# Tuning a nanobody against a bacterial glutathione transferase

The target, a bacterial glutathione transferase: MKIYGHPMSTCTRKVLTVLAEKGQEAQFVLVDLMKGAHKQPEHLARHPFGVIPVLEDEDFTLYESRAIMRYLDHKLPGAPLTPTELRARALMDQWLSVEQSYFATPAVKIVFQRVFLPMQGKPGDEAIVDASKAEVSKALDVIEKALAGHEYLAGSSYSLADISWMPYLQCLVVSKLGDLITDRPNVGAWWKRISERPAWVKVSS

The starting nanobody: QLQLVESGGGLVQAGGSMRLSCAASRNIEFVDVGWHRQAPGKQRELVAKILFDVTDYADSVKGRFTISRDNTKNTVYLQMNSLKVEDTAVYYCAALNFGTVKEYWGQGTQVTVSS

Modelled complex:
């Protein structure tokens, strides 16, 4: 089983976190984003939109990190990351969709402007950061309320929903916006709980 | 905090071989680790780097130096063969963690190649 990706990719870190939570390994194939390997014909044959990560399991090829997480959780032994109770599973799916629709894009815009552009010697655009801060703040207000009385997004159990948010929460931390997390008591407690997990520490710390 | 400690430096004759070690204080599986060197009166330059099994080398050392890693020991190695007097420098281990976007440096180890 192969994972095509790069450790700088937020979506790759979701998949790597699932593998680490399962205590399982896969062959990692580095895709050199700086040399445009993700846009070459060989990679486009695996991923028609030219992004990462991609799972290859024998003759089976799967892209979309959130789909890959579900595949790995079902396939691999270890602690389940998908609730079996219908409503908890539906909440897991809801929060995966919310992360994808409302949180991922603005979080990535922030880290691009504040971290990745400066690493390349280019100035970031703080107007983009300010607009994206408003978007992530709205999403964080929603989950602040949802985490009232719950340890995790899907309820009492750690799930794929929590994993899907973690790389984007880290985008805020490395962009010097960690106060957006810690100023919200439920989000702050939740981030502390999930970010101290050995699997996350291994992959992203 | 990630700490890096270099070892294995010293005096060696031209044409000889030496292996440097960089011991990390914790897991480096997802960390970009490299060797840099600074000769007297010169700027620090990248020598070799490794991320997973992907390696990259400066042209001046290609074919003579080999970088490798042992994740079970949290250690990165630089095997230096066919050493030249111009390889004389302080060699530094450096690491970049993509998750935290932090760069870490060791204290350096002296390599002296005598003619």
């Amino acid at each position: 089983m192969k994972i095509y990706g790069h450790p700088m990719s937020t979506c790759t870190r979701k998949v790597l976190t699932v593998l680490a939570e399962k205590g399982q390994e896969a062959q990692f194939v580095l895709v050199d984003l700086m040399k445009g390997a993700h846009k070459q014909p060989e990679h486009l044959a695996r991923h028609p939109f030219g992004v990462i990560p991609v799972l290859e399991d024998e003759d089976f090829t799967l892209y979309e990190s959130r789909a890959i997480m579900r595949y790995l959780d079902h396939k691999l032994p270890g602690a389940p990351l998908t609730p079996t109770e219908l409503r908890a599973r539906a909440l897991m799916d809801q929060w995966l969709s919310v992360e994808q629709s409302y949180f991922a894009t603005p979080a990535v815009k922030i880290v691009f402007q504040r971290v990745f552009l400066p690493m390349q010697g280019k100035p970031g655009d703080e107007a983009i950061v300010d607009a994206s801060k408003a978007e992530v703040s709205k999403a964080l207000d929603v989950i602040e309320k949802a985490l009232a009385g719950h340890e995790y997004l899907a309820g009492s159990s750690y799930s794929l929903a929590d994993i899907s948010w973690m790389p984007y929460l880290q985008c805020l931390v490395v962009s010097k916006l960690g106060d957006l997390i810690t100023d919200r008591p439920n989000v702050g407690a939740w981030w502390k709980r999930i970010s101290e997990r050995p699997a996350w520490v291994k992959v992203s710390s | 905090q990630l700490q890096l400690v270099e070892s294995g430096g010293g005096l060696v004759q031209a044409g000889g071989s030496m292996r440097l070690s960089c011991a990390a204080s914790r897991n480096i599986e997802f960390v970009d680790v490299g060797w840099h060197r600074q000769a007297p009166g010169k700027q620090r330059e990248l020598v070799a780097k490794i991320l997973f099994d992907v390696t990259d080398y400066a042209d001046s050392v290609k074919g003579r130096f080999t970088i490798s890693r042992d994740n079970t020991k949290n250690t990165v190695y630089l095997q230096m063969n066919s050493l030249k007097v111009e390889d004389t420098a302080v060699y530094y281990c450096a690491a970049l963690n993509f998750g935290t976007v932090k760069e870490y440096w060791g204290q350096g180890t002296q390599v002296t190649v005598s003619s």

The site on the target brings together a loop (His6, Pro7, Met8), strand residues Phe28 and Leu30, and helical residues Arg13, Leu16, Val115, Met119, Gln170 and Val174. The end of the chain, Val201 to Ser205, completes it. Numbering runs sequentially along each chain and follows no antibody scheme.

Every structure and binding outcome here comes from computation, not experiment. Each mutant changes the nanobody and is compared with the template, the best design so far.

## 1. Phe52Ile

Problem: What happens when Phe52Ile trades an aromatic ring in CDR2 for a branched side chain?

Solution: Predicted affinity increases greatly, and this mutant becomes the template. The starting nanobody cannot be placed reliably on the target, whereas Ile52 rests against target Phe28. The smaller hydrophobic group may fit where the ring cannot.

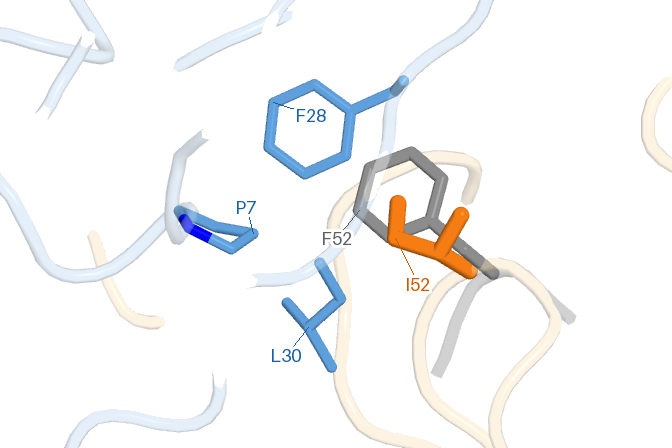
Phe52Ile, with the old side chain in gray, the new one in orange, and target Pro7, Phe28 and Leu30 in blue. Each close-up shows one of several predicted models, with close polar atoms joined by dashes; a bond that most other predictions lack is treated as absent in the text.

## 2. Val31Phe

Problem: How does CDR1 take the added bulk of Val31Phe?

Solution: The result is a large increase in predicted affinity, so Phe31 is kept. Val31 has no stable partner on the target, while Phe31 grazes target Ser205, which binder Asn97 now also packs against. So light a touch hardly explains the gain; the ring may help by positioning neighboring loops.

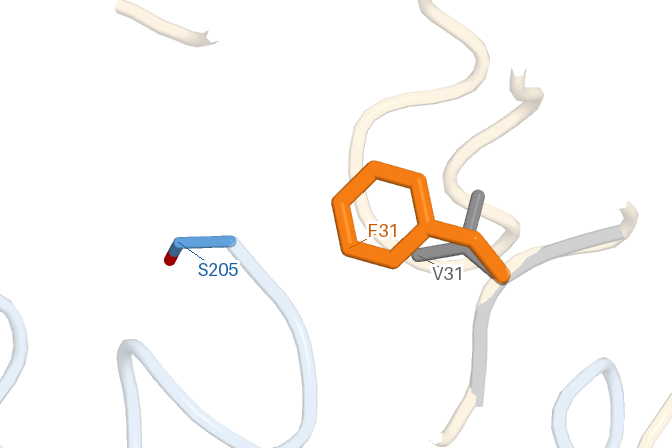
Val31Phe beside target Ser205.

## 3. Phe98Tyr

Problem: Does the hydroxyl that Phe98Tyr adds to CDR3 matter?

Solution: Predicted affinity stays about level, and the template keeps Phe98. Both rings lie against target His6, Pro7 and Met8, and the hydroxyl finds no new partner.

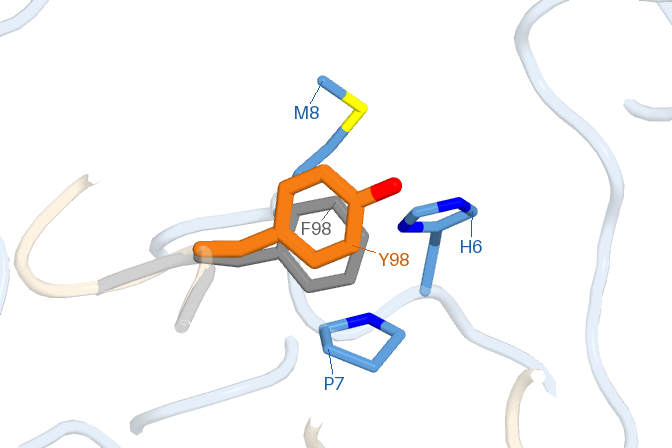
Phe98Tyr with target His6, Pro7 and Met8.

## 4. Gly99Ala

Problem: What does a methyl group do when Gly99Ala introduces it in CDR3?

Solution: It decreases predicted affinity, so Gly99 stays. Glycine only brushes target Arg13, Gln170, Val174 and Ser204. Alanine presses on Arg13 and Ser204, but binder Asn97 loses its packing against target Ser205, suggesting that even a methyl shifts the loop.

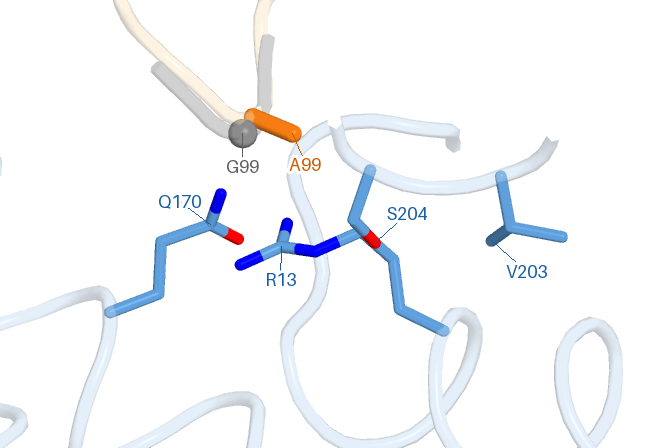
Gly99Ala among target Arg13, Gln170, Val203 and Ser204.

## 5. Leu51Thr

Problem: How does Leu51Thr, a shorter and more polar choice in CDR2, compare?

Solution: Predicted affinity decreases, and Leu51 is retained. Either residue contacts target Leu30, though threonine probably offers it less hydrophobic surface. Elsewhere, binder Ile52 gains contact with target Pro7 while binder Val101 loses target Val174.

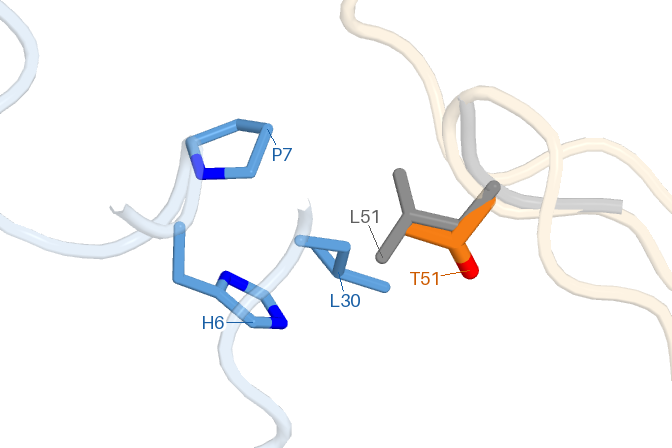
Leu51Thr near target His6, Pro7 and Leu30.

## 6. Gly99Thr

Problem: What comes of Gly99Thr, which adds a branched side chain able to hydrogen-bond?

Solution: Predicted affinity decreases sharply, leaving the template as it is. In place of glycine's light contacts, threonine hydrogen-bonds to target Arg13 and packs against Arg13, Gln170 and Ser204. Binder Phe31 settles onto target Ser205 and binder Asn97 bonds to the backbone of target Ser204, but binder Thr100 loses its hold on Ser205. The added contacts may come at the price of a strained loop.

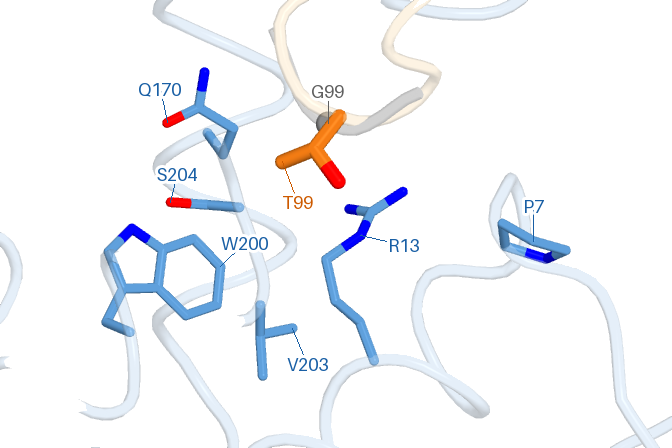
Gly99Thr with target residues including Arg13, Gln170 and Ser204.

## 7. Phe30Trp

Problem: What is the effect of enlarging a CDR1 ring with Phe30Trp?

Solution: Predicted affinity increases, and Trp30 joins the template. Phe30 touches target Pro7 and Leu16, whereas Trp30 lies against Leu16 and Phe28. The broader indole plausibly covers this hydrophobic patch better, alongside binder Ile52.

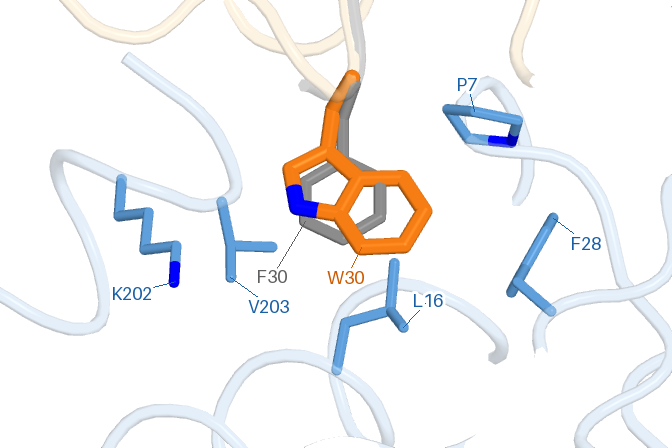
Phe30Trp with target Pro7, Leu16, Phe28, Lys202 and Val203.

## 8. Val101Leu

Problem: Does the longer reach of Val101Leu in CDR3 make a difference?

Solution: There is little change in predicted affinity, and Val101 remains. Valine contacts target Val115 and Met119, while leucine contacts Val115 and Val174. Swapping one hydrophobic partner for another appears to be an even trade.

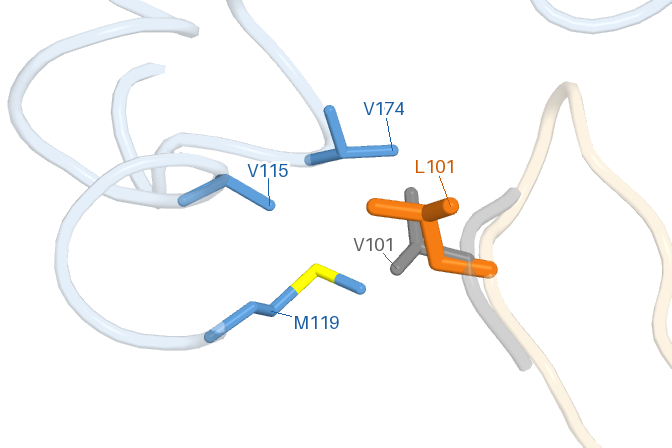
Val101Leu beside target Val115, Met119 and Val174.

## 9. Gly99Ala

Problem: How does Gly99Ala behave now that the template carries Trp30?

Solution: Predicted affinity again decreases, and the mutation is left out. In this template, the Gly99 backbone hydrogen-bonds to target Gln170. Alanine exchanges that bond for packing against target Arg13 and Ser204, and binder Asn97 no longer rests on target Ser205.

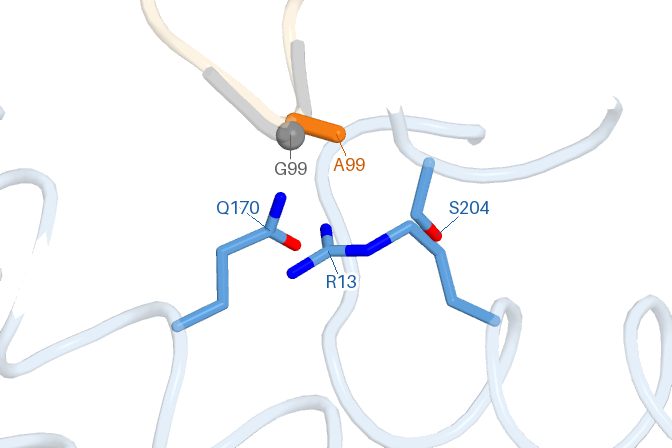
Gly99Ala with target Arg13, Gln170 and Ser204.

## 10. Thr100Gln

Problem: What follows when Thr100Gln lengthens a polar side chain in CDR3?

Solution: A large decrease in predicted affinity follows, so Thr100 stays. Glutamine still meets target Ser205, but binder Asn97 stops packing there, and binder Arg26 loses its hydrogen bond to the backbone of target Val201. The longer side chain may disturb the fit around the target's tail.

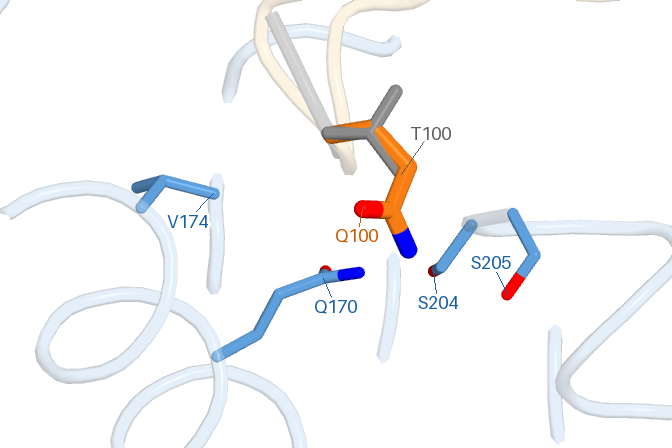
Thr100Gln near target Gln170, Val174, Ser204 and Ser205.

## 11. Thr100Ser

Problem: What if Thr100Ser keeps the hydroxyl and removes only the methyl?

Solution: Predicted affinity decreases, and the template is unchanged. Serine loses threonine's contact with target Ser205 and finds no lasting replacement. Binder Ile52 picks up target Leu30, but binder Arg26 loses its bond to target Val201 and binder Val101 parts from target Met119. Together with the glutamine result, this suggests that threonine's compact, branched shape matters.

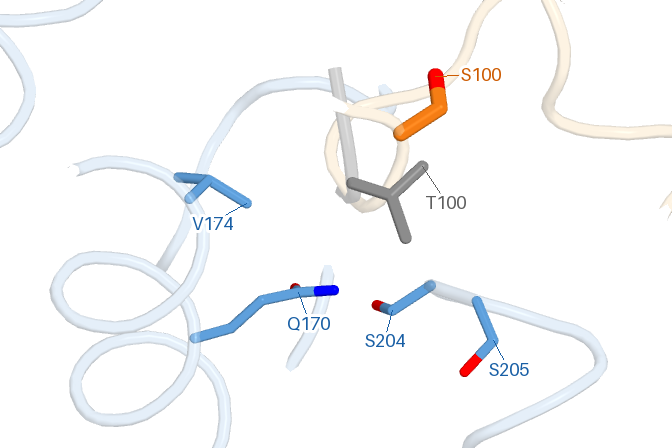
Thr100Ser near target Gln170, Val174, Ser204 and Ser205.

## 12. Gly99Trp

Problem: How does the interface respond to Gly99Trp, from the smallest residue to the largest?

Solution: Predicted affinity decreases steeply, and glycine is kept. The template's Gly99 bonds to target Gln170, but this mutant has no dependable docked arrangement, so its contacts cannot be read. A lack of room for the indole is a likely cause.

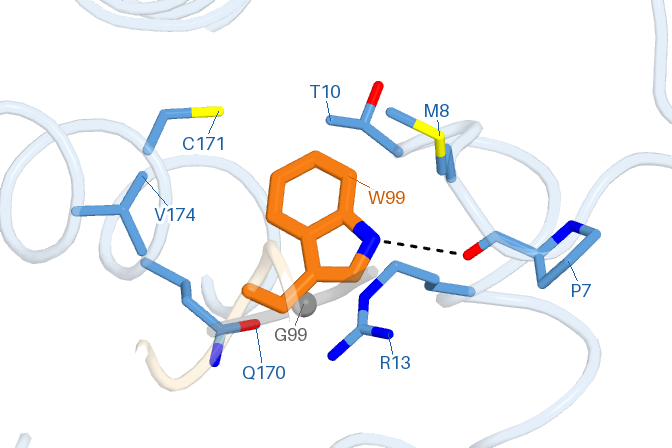
Gly99Trp with target residues including Pro7, Arg13, Gln170 and Val174.

## 13. Phe98Pro

Problem: What does Phe98Pro do by replacing an aromatic ring with one that constrains the backbone?

Solution: Predicted affinity holds roughly steady, and Phe98 stays. Proline keeps target Pro7 and Met8 but gives up His6. Binder Trp30 gains target Pro7 and binder Ile52 gains target Leu30, while binder Asn97 loses its packing against target Ser205. An aromatic ring seems dispensable here, perhaps because other contacts compensate.

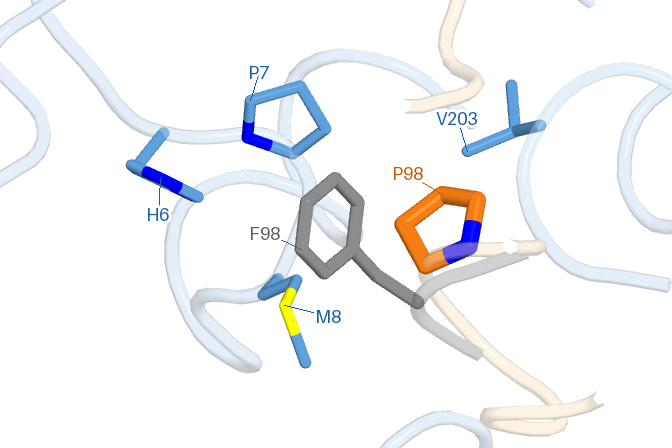
Phe98Pro with target His6, Pro7, Met8 and Val203.

## 14. Gly99Tyr

Problem: How does Gly99Tyr fare, with its hydroxyl-tipped ring?

Solution: It greatly decreases predicted affinity and is set aside. Tyrosine leans on target Arg13 and Ser204 in place of the backbone bond to Gln170. Binder Phe31 and Ile52 gain packing with target Ser205 and Leu30 respectively, and binder Asp56 forms a salt bridge with target Lys35. However, binder Arg26 loses its bond to target Val201, and binder Asn97 loses both its bond and its packing at Ser205. The ring may push the nanobody into a poorer position.

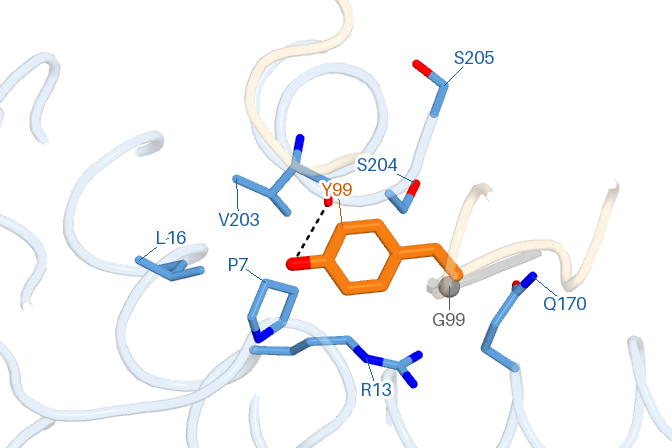
Gly99Tyr with target residues including Arg13, Gln170, Ser204 and Ser205.

## 15. Gly99Ser

Problem: What does a small polar side chain bring in Gly99Ser?

Solution: It brings a decrease in predicted affinity, so the template keeps glycine. Serine contacts target Arg13 and Ser204 and hydrogen-bonds to the Ser204 backbone, but the bond to Gln170 is gone. Binder Trp30 and Ile52 gain target Pro7 and Leu30 respectively, while binder Arg26 loses its bond to target Val201 and binder Asn97 its packing on target Ser205. As with alanine, crowding is a plausible reason.

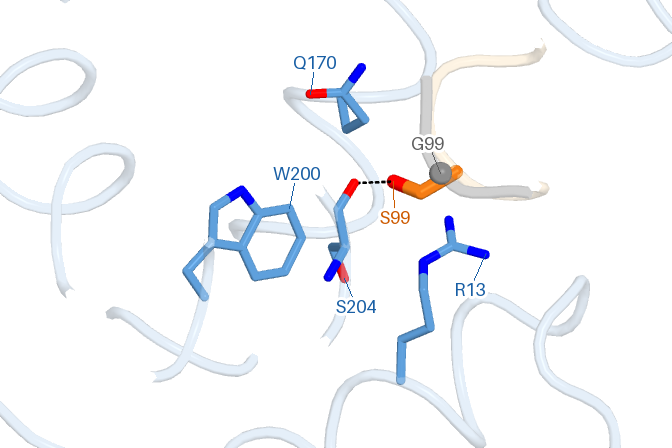
Gly99Ser among target Arg13, Gln170, Trp200 and Ser204.

## What this target wants

The best design of the series carries Phe30Trp + Val31Phe + Phe52Ile, with a confidently modelled interface and far higher predicted affinity than the start.

Its sequence: QLQLVESGGGLVQAGGSMRLSCAASRNIEWFDVGWHRQAPGKQRELVAKILIDVTDYADSVKGRFTISRDNTKNTVYLQMNSLKVEDTAVYYCAALNFGTVKEYWGQGTQVTVSS

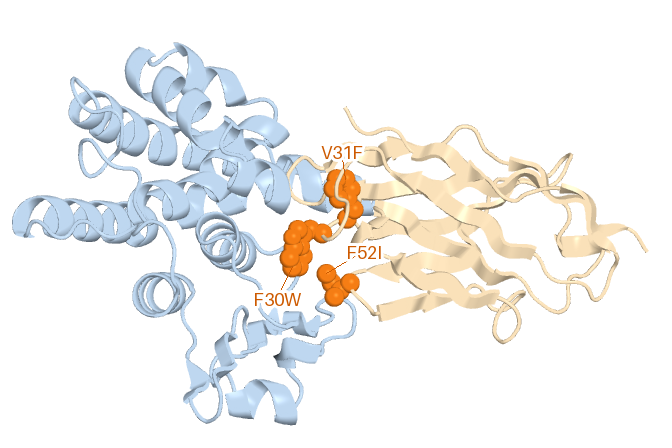
The whole final complex, with the target in pale blue, the nanobody in pale orange, and the side chains from Phe30Trp + Val31Phe + Phe52Ile as orange spheres.

The predictions favor well-fitted hydrophobic side chains over the target's nonpolar patch. Binder Trp30 covers target Leu16 and Phe28, binder Ile52 shares Phe28, and binder Leu51 and Val54 meet target Leu30. Phenylalanine is favored over valine at binder position 31, despite little direct contact.

In CDR3, position 98 covers target Pro7 and Met8 about equally well with phenylalanine, tyrosine or proline, and position 101 accepts valine or leucine against target Val115. Position 99 favors glycine, whose backbone bonds to target Gln170, and position 100 favors threonine against target Ser205. Binder Arg26 and Asn97 hold the target's tail through hydrogen bonds to its backbone, although neither is varied here.

The predictions argue against phenylalanine at binder position 52, threonine at 51, and glutamine or serine at 100. They also disfavor every side chain tried at 99, especially branched or aromatic ones, even when the mutation creates new contacts.